# Editing a nanobody against PncC

The target is nicotinamide-nucleotide amidohydrolase PncC, and the binder is a nanobody of 112 residues.

Target sequence: MNIPMQAVSFLTSRGLKLATAESCTGGQIASYLASVPGSGACLDVGFVSYSPSGKAGFLGVRRTTMEQFGLTSEEVAHEMAEGVLRQEGCCADVAVSNTGLADAAPEGGPPAGTQCFAWSFRTRNGELLTFTETRLFPGDRNEVRSAAALYALSRIEHYFDRLPRTQREHSQRTSP

Starting nanobody: EVQLVESGGGLVQAGGSLRLSCVASGITIEYLPLAWYRQPPGNERDWVATIIGDLITYADSVKGRFTVSRDNAKNTLYLQMNSLEPEDTATYYCWDQTNQIWGQGTLVTVSS

This is the structural model for those sequences.
Amino acid sequence: MNIPMQAVSFLTSRGLKLATAESCTGGQIASYLASVPGSGACLDVGFVSYSPSGKAGFLGVRRTTMEQFGLTSEEVAHEMAEGVLRQEGCCADVAVSNTGLADAAPEGGPPAGTQCFAWSFRTRNGELLTFTETRLFPGDRNEVRSAAALYALSRIEHYFDRLPRTQREHSQRTSP
Amino acid sequence: EVQLVESGGGLVQAGGSLRLSCVASGITIEYLPLAWYRQPPGNERDWVATIIGDLITYADSVKGRFTVSRDNAKNTLYLQMNSLEPEDTATYYCWDQTNQIWGQGTLVTVSS
């Protein structure tokens, strides 16, 4: 079973719906998940926000966070993931976000291939629990983007299992 | 405890072949993002190849000559190296990207 199939199997077996907030991966996290038959049961919504204005305006990423930590940072990824879950009408139980550099390294910033991620989970009391990672992926632009998207999906179950047991029971959402 | 142990290095003539093994313990490698790196004498480690799920990517310098494969039953990652050149001389390392753990390395020497 490949990574997208494992992610769909996990999400559907737990009744979880996923939302995505993607920058560098450009929609590939959602696209990999959607390629699996039956993924409509667990894929809720995906955002692609390349620009700082898109991140701020649609996902609520604070401009001070982007200024202080840079666009390729766990702090920005954190706010992207939580921002998706805070959207009015969002029914997702978990969000995964990505912001990163595929093939260019700004002076003074992280090296090319650096990818930041967040996985954010909704609890029954309305709080969000969020985990973050930074990883460096070798290869050309599209190889980096593809590897980062698969990596994001591969870690959903890991971080779900790290939630406190009571939070795992409360993070599930009853579908209409 | 997670450990990666490489083996299969040795001396080979140019144009020859070797297969390296990386045996993992303390983790199951089937879905784990793993990589091969190499460190030529006196130089920094260079990326060789990455495997994540069904996605395999290669550095341009080895593409078409090197092949990565995985044996899940043996919890082992392989690097098949064909058409070896003297420039392939290096210590080869297996790397677990998730846990950020290196193996100890195995030396490959390609003689002209």

The site on the target includes the helical residues I3, Q6, E143, S146, A147, L150, Y151, S154 and R155, the strand from R135 to F137, and the loop residues M1, N2, P138 and G139. Both chains are numbered sequentially, so nanobody positions do not follow a standard antibody scheme. All structures and binding effects described here are computed predictions, not laboratory measurements. Each trial edits the nanobody and is compared with the best design so far, initially the starting sequence.

Trial 1. T98D+Q100E places two acids in CDR3. The binder's T98 hydrogen-bonds through its backbone to target R135 and packs against R155, while its Q100 only grazes R135. The variant is predicted to bind much more weakly. It has no reliable docked position, so its contacts are unknown. Acids might seem natural partners for two arginines, but a charge that is shielded from water without being well paired can cost more than it gains.

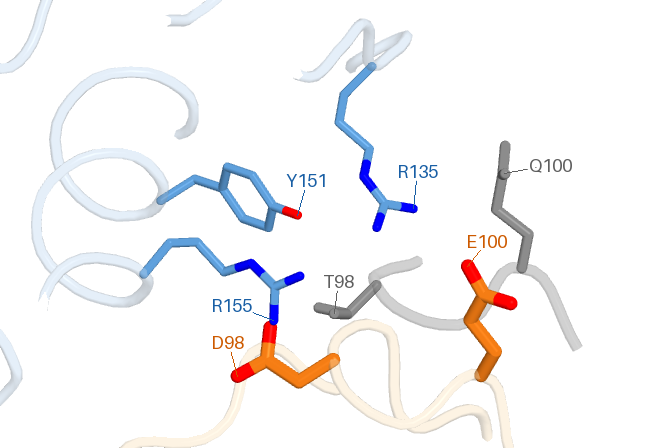
T98D+Q100E beside target R135, Y151 and R155, with old side chains gray, new ones orange and target residues blue. The close-ups each come from a single predicted structure, whose polar contacts are dashed; the description keeps to bonds found in a majority of the models.

Trial 2. P33N replaces a CDR1 proline that rests against target Y151. A much weaker binder is expected, and the model cannot place it with confidence. Asparagine is more polar than proline and leaves the backbone freer, which may unsettle the loop among its present neighbors, although the contacts do not establish a cause.

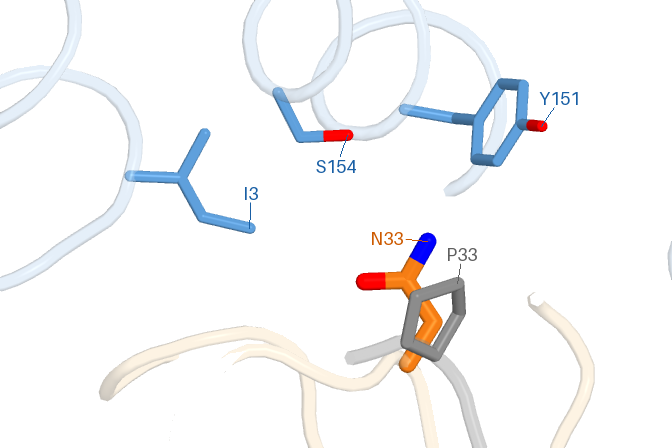
P33N with target I3, Y151 and S154.

Trial 3. L55Q changes a CDR2 leucine that lies on the target helix at S146, A147 and L150. This design is predicted to bind far more weakly, with no dependable pose. The patch is largely nonpolar, and a glutamine amide probably finds too little there to replace its hydrogen bonds with water.

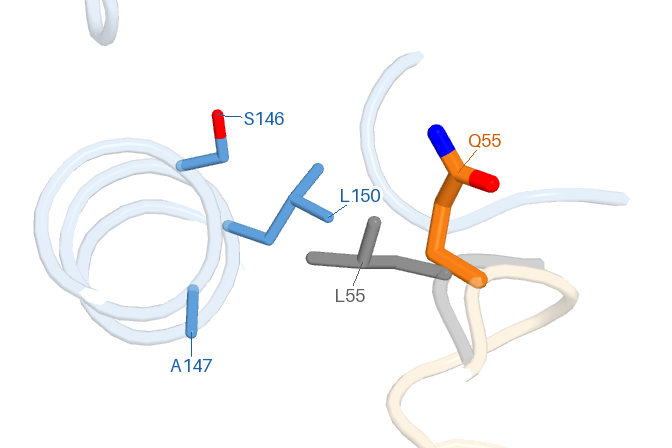
L55Q with target S146, A147 and L150.

Trial 4. T57R substitutes arginine for the CDR2 threonine that packs against target E143. The result is expected to be a much weaker binder. No trustworthy complex emerges, even though a salt bridge looks possible on paper. The long side chain may not fit where the compact threonine sits.

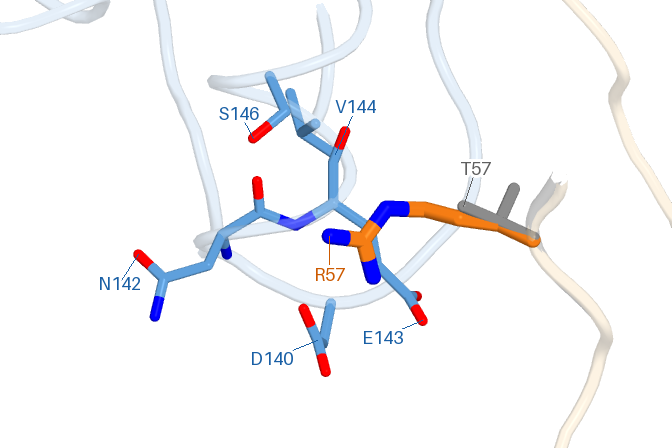
T57R with target D140, N142, E143, V144 and S146.

Trial 5. G53N adds a side chain to a CDR2 glycine that just brushes target I3. The nanobody is predicted to bind much more weakly, and its placement is uncertain. So slight a contact does not explain the loss. Glycine may be needed for the shape of the turn, or there may be no room for anything larger.

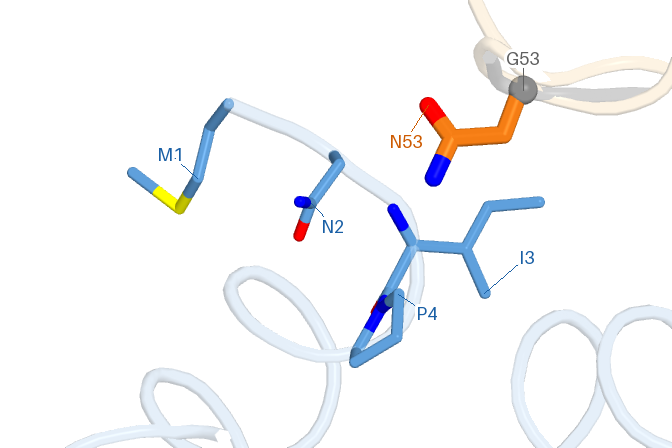
G53N with target M1, N2, I3 and P4.

Trial 6. L55V+T57K alters both the leucine covering target S146, A147 and L150 and the threonine next to target E143. The pair is expected to make a far weaker binder, for which no convincing pose is found. Valine is nonpolar but has less reach than leucine, and lysine shares arginine's length and charge. Either edit could be responsible.

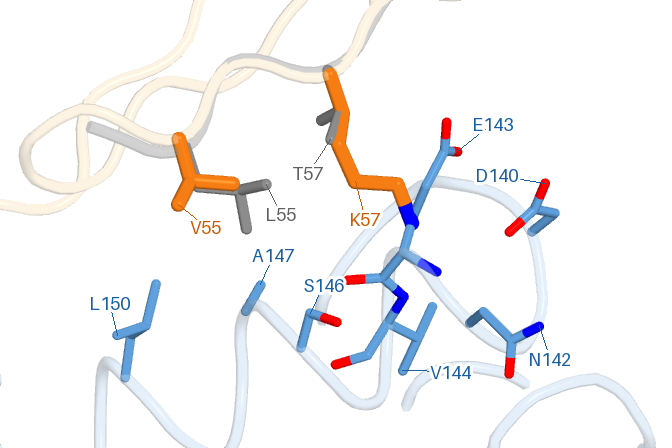
L55V+T57K with target E143, S146, A147, L150 and nearby residues.

Trial 7. I52G+T57K combines the same lysine, in place of the threonine at target E143, with removal of a CDR2 side chain that touches target I3, A147, L150 and Y151. The variant is predicted to bind far more weakly and does not dock reliably. Glycine would leave this hydrophobic cluster uncovered, a plausible cost, but its effect cannot be separated from that of the lysine.

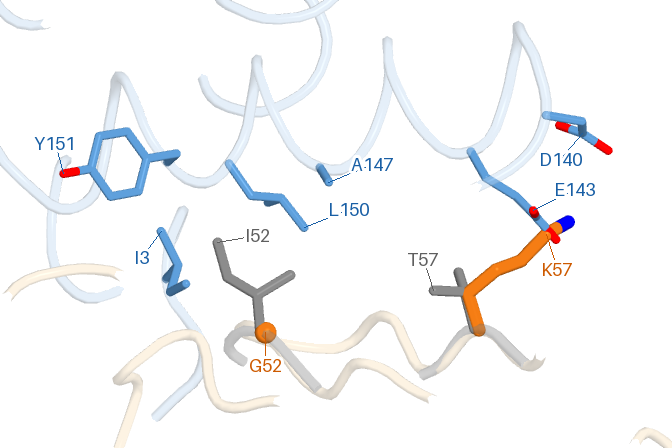
I52G+T57K with target I3, D140, E143, A147, L150 and Y151.

Trial 8. L55F puts an aromatic ring in place of the leucine on target S146, A147 and L150. Again a much weaker binder is expected, with no well-defined complex. Since both glutamine and phenylalanine fare badly as single edits, the position probably demands leucine's shape as well as its nonpolar character.

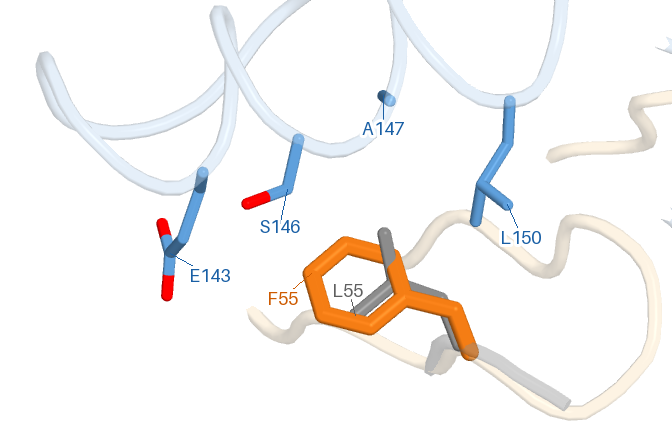
L55F with target E143, S146, A147 and L150.

Trial 9. G53N+D54G edits adjacent CDR2 residues, which lightly touch target I3 and N2, respectively. This design is predicted to bind much more weakly, and its position on the target is unresolved. G53N alone has a similar effect, so supplying a glycine one residue later does not appear to compensate.

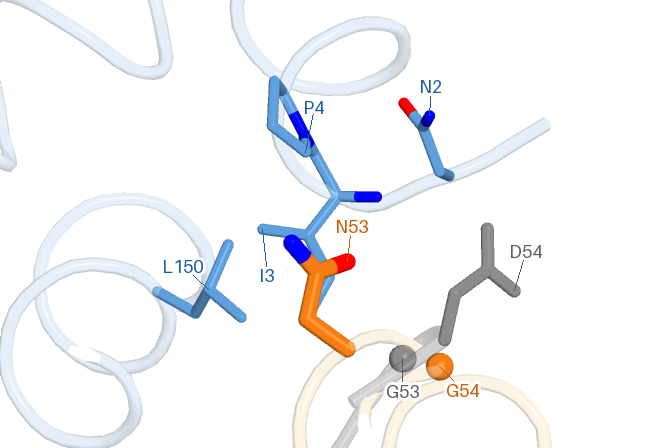
G53N+D54G with target N2, I3, P4 and L150.

Trial 10. Y31N+T50A shortens a side chain in each of CDR1 and CDR2. The binder's Y31 hydrogen-bonds to the backbone of target M1 and packs against M1 and Q6, whereas its T50 makes only marginal contact with target P138. The variant is expected to be a far weaker binder and lacks a credible pose. Asparagine probably cannot match tyrosine's reach or packing surface, though T50A may also contribute.

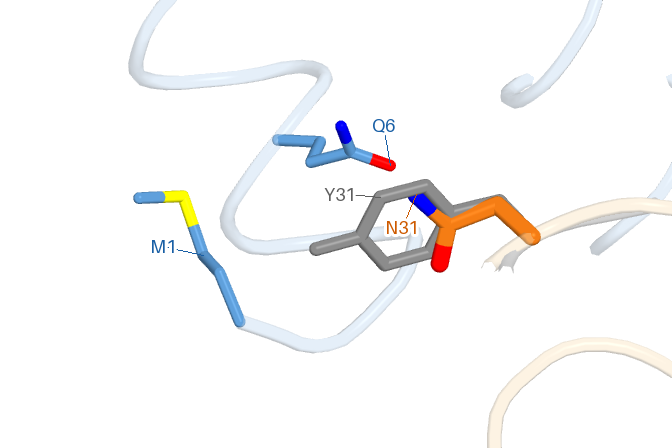
Y31N with target M1 and Q6.

Trial 11. L55D+T57N replaces the leucine on target S146, A147 and L150 and the threonine against target E143. It is predicted to bind much more weakly, with no arrangement the model trusts. Aspartate would bring a negative charge onto a mostly nonpolar patch, not far from E143. That is a likely penalty, but the asparagine's share is unknown.

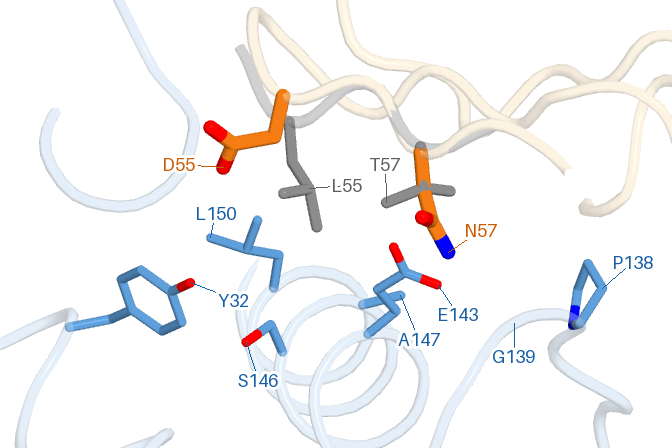
L55D+T57N with target P138, G139, E143, S146, A147 and L150.

Trial 12. Q97V changes a CDR3 glutamine that meets the target strand. Its backbone hydrogen-bonds to R135, while its side chain hydrogen-bonds to the backbone of L136 and packs against F137. The edit is expected to yield a much weaker binder, whose pose is uncertain. Valine has no polar side-chain group, so loss of the bond to L136 is a reasonable explanation.

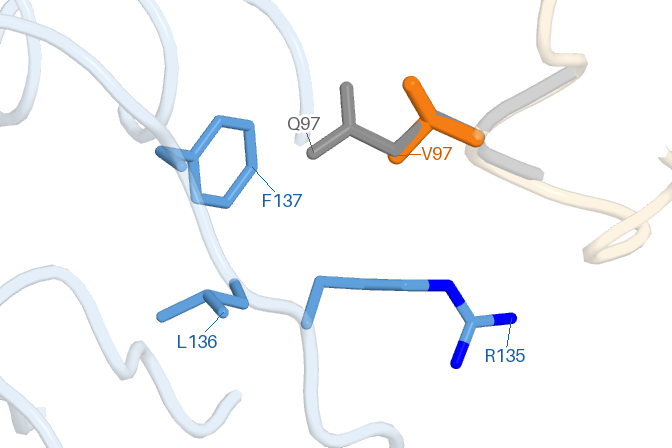
Q97V with target R135, L136 and F137.

Trial 13. I52L+Q97N exchanges the isoleucine on target I3, A147, L150 and Y151 for its isomer, and shortens the glutamine that contacts target R135, L136 and F137. This design is predicted to bind much more tightly and becomes the best design so far, so both edits are carried forward. The binder's L52 touches the same residues as before. Its N97 keeps the hydrogen bond to the L136 backbone but gives up the R135 bond and the F137 packing, while its T98 gains a hydrogen bond to target Y151. Leucine may fit the cluster more comfortably, and the shorter amide may seat CDR3 differently. Neither edit can be credited separately.

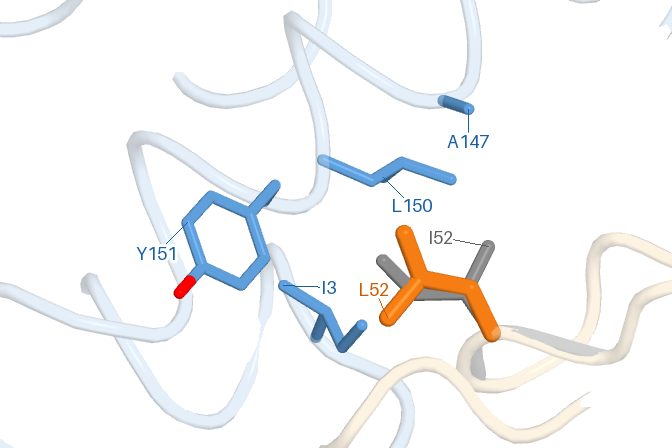
I52L with target I3, A147, L150 and Y151.

Trial 14. L52I+T98D restores isoleucine where leucine covers target I3, A147, L150 and Y151, and replaces the threonine now hydrogen-bonded to target R135 and Y151. Compared with the best design so far, it is expected to be a far weaker binder, and no reliable pose is obtained. T98D also appears in trial 1, which suggests that an acid is poorly suited here, but the reversal at position 52 could equally matter.

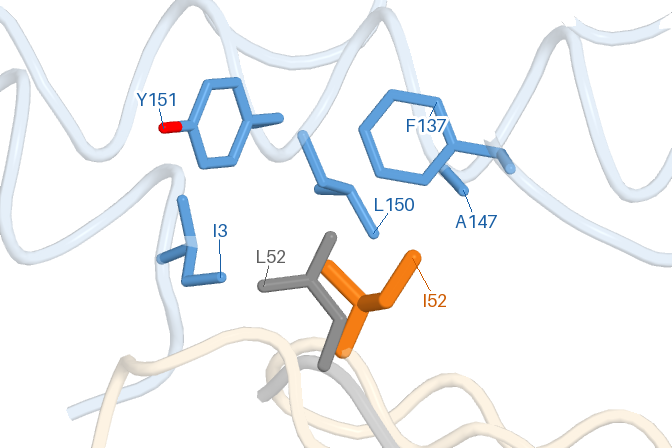
L52I with target I3, F137, A147, L150 and Y151.

Trial 15. P33N again replaces the proline against target Y151, this time in the nanobody carrying L52 and N97. The variant is predicted to bind more tightly and becomes the best design so far. The binder's N33 still packs against Y151. Its N97 regains the backbone hydrogen bond to target R135, and its T98 trades the hydrogen bond to Y151 for packing against Y151 and R155. The benefit may therefore be indirect, through a small adjustment of CDR3. The opposite outcome in trial 2 shows that this edit's predicted effect depends on the residues at 52, 97 or both.

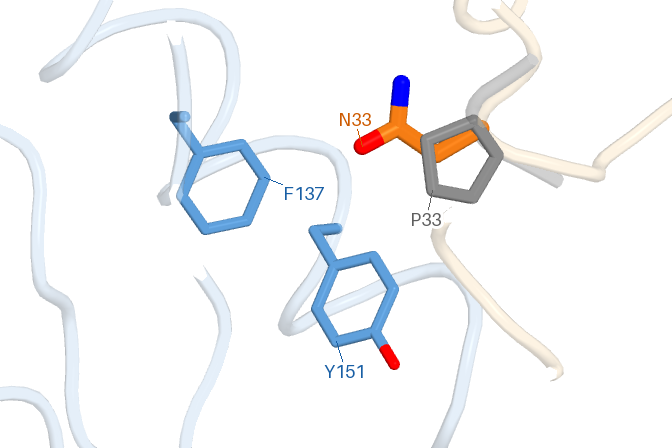
P33N with target F137 and Y151.

Trial 16. L52I+N97D changes the leucine on target I3, A147, L150 and Y151, along with the asparagine hydrogen-bonded to target R135 and the L136 backbone. A much weaker binder is expected, without a dependable pose, and neither edit is kept. Aspartate resembles asparagine in size, but its charged side chain cannot donate a hydrogen bond, which would matter if the partner is the L136 carbonyl. As in trial 14, the isoleucine may share the responsibility.

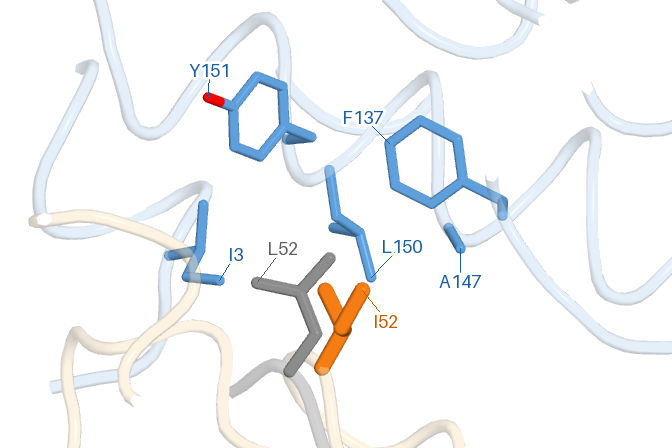
L52I with target I3, F137, A147, L150 and Y151.

The best design overall is that of trial 15, which carries P33N+I52L+Q97N. It is predicted to bind much more tightly than the starting nanobody, and its interface is modelled with confidence.

Final nanobody: EVQLVESGGGLVQAGGSLRLSCVASGITIEYLNLAWYRQPPGNERDWVATILGDLITYADSVKGRFTVSRDNAKNTLYLQMNSLEPEDTATYYCWDNTNQIWGQGTLVTVSS

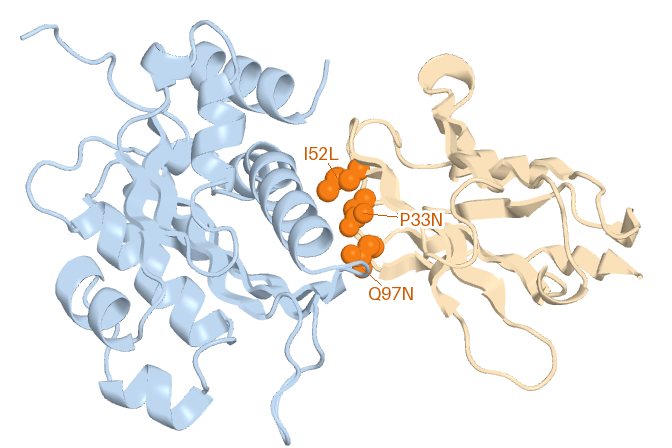
The final complex, with the target pale blue, the binder pale orange and side chains that differ from the start shown as orange spheres.

On the target's helical face, the predictions favor aliphatic side chains of the right shape: binder L52 over I3, A147, L150 and Y151, and binder L55 over S146, A147 and L150. Along the target strand, they favor a neutral amide at binder position 97 that can hydrogen-bond to the L136 backbone, with binder T98 contacting R135, Y151 and R155. Asparagine at binder position 33, against Y151, is favored only in the design that already has L52 and N97.

Around these positions, the best design keeps Y31 at target M1, I3 and Q6, G53 in the CDR2 turn, T57 against target E143 and Q100 against target R135. Its framework W47 packs on target P138 and G139, though no trial tests that residue. The predictions argue against glutamine or phenylalanine at binder position 55, asparagine at 53, arginine at 57 and valine at 97. Lysine at 57 and acids in CDR3 also fare poorly, although they appear only in paired edits. Overall, the modelled site favors close fit and neutral hydrogen bonding over added charges, even where an opposite charge lies nearby.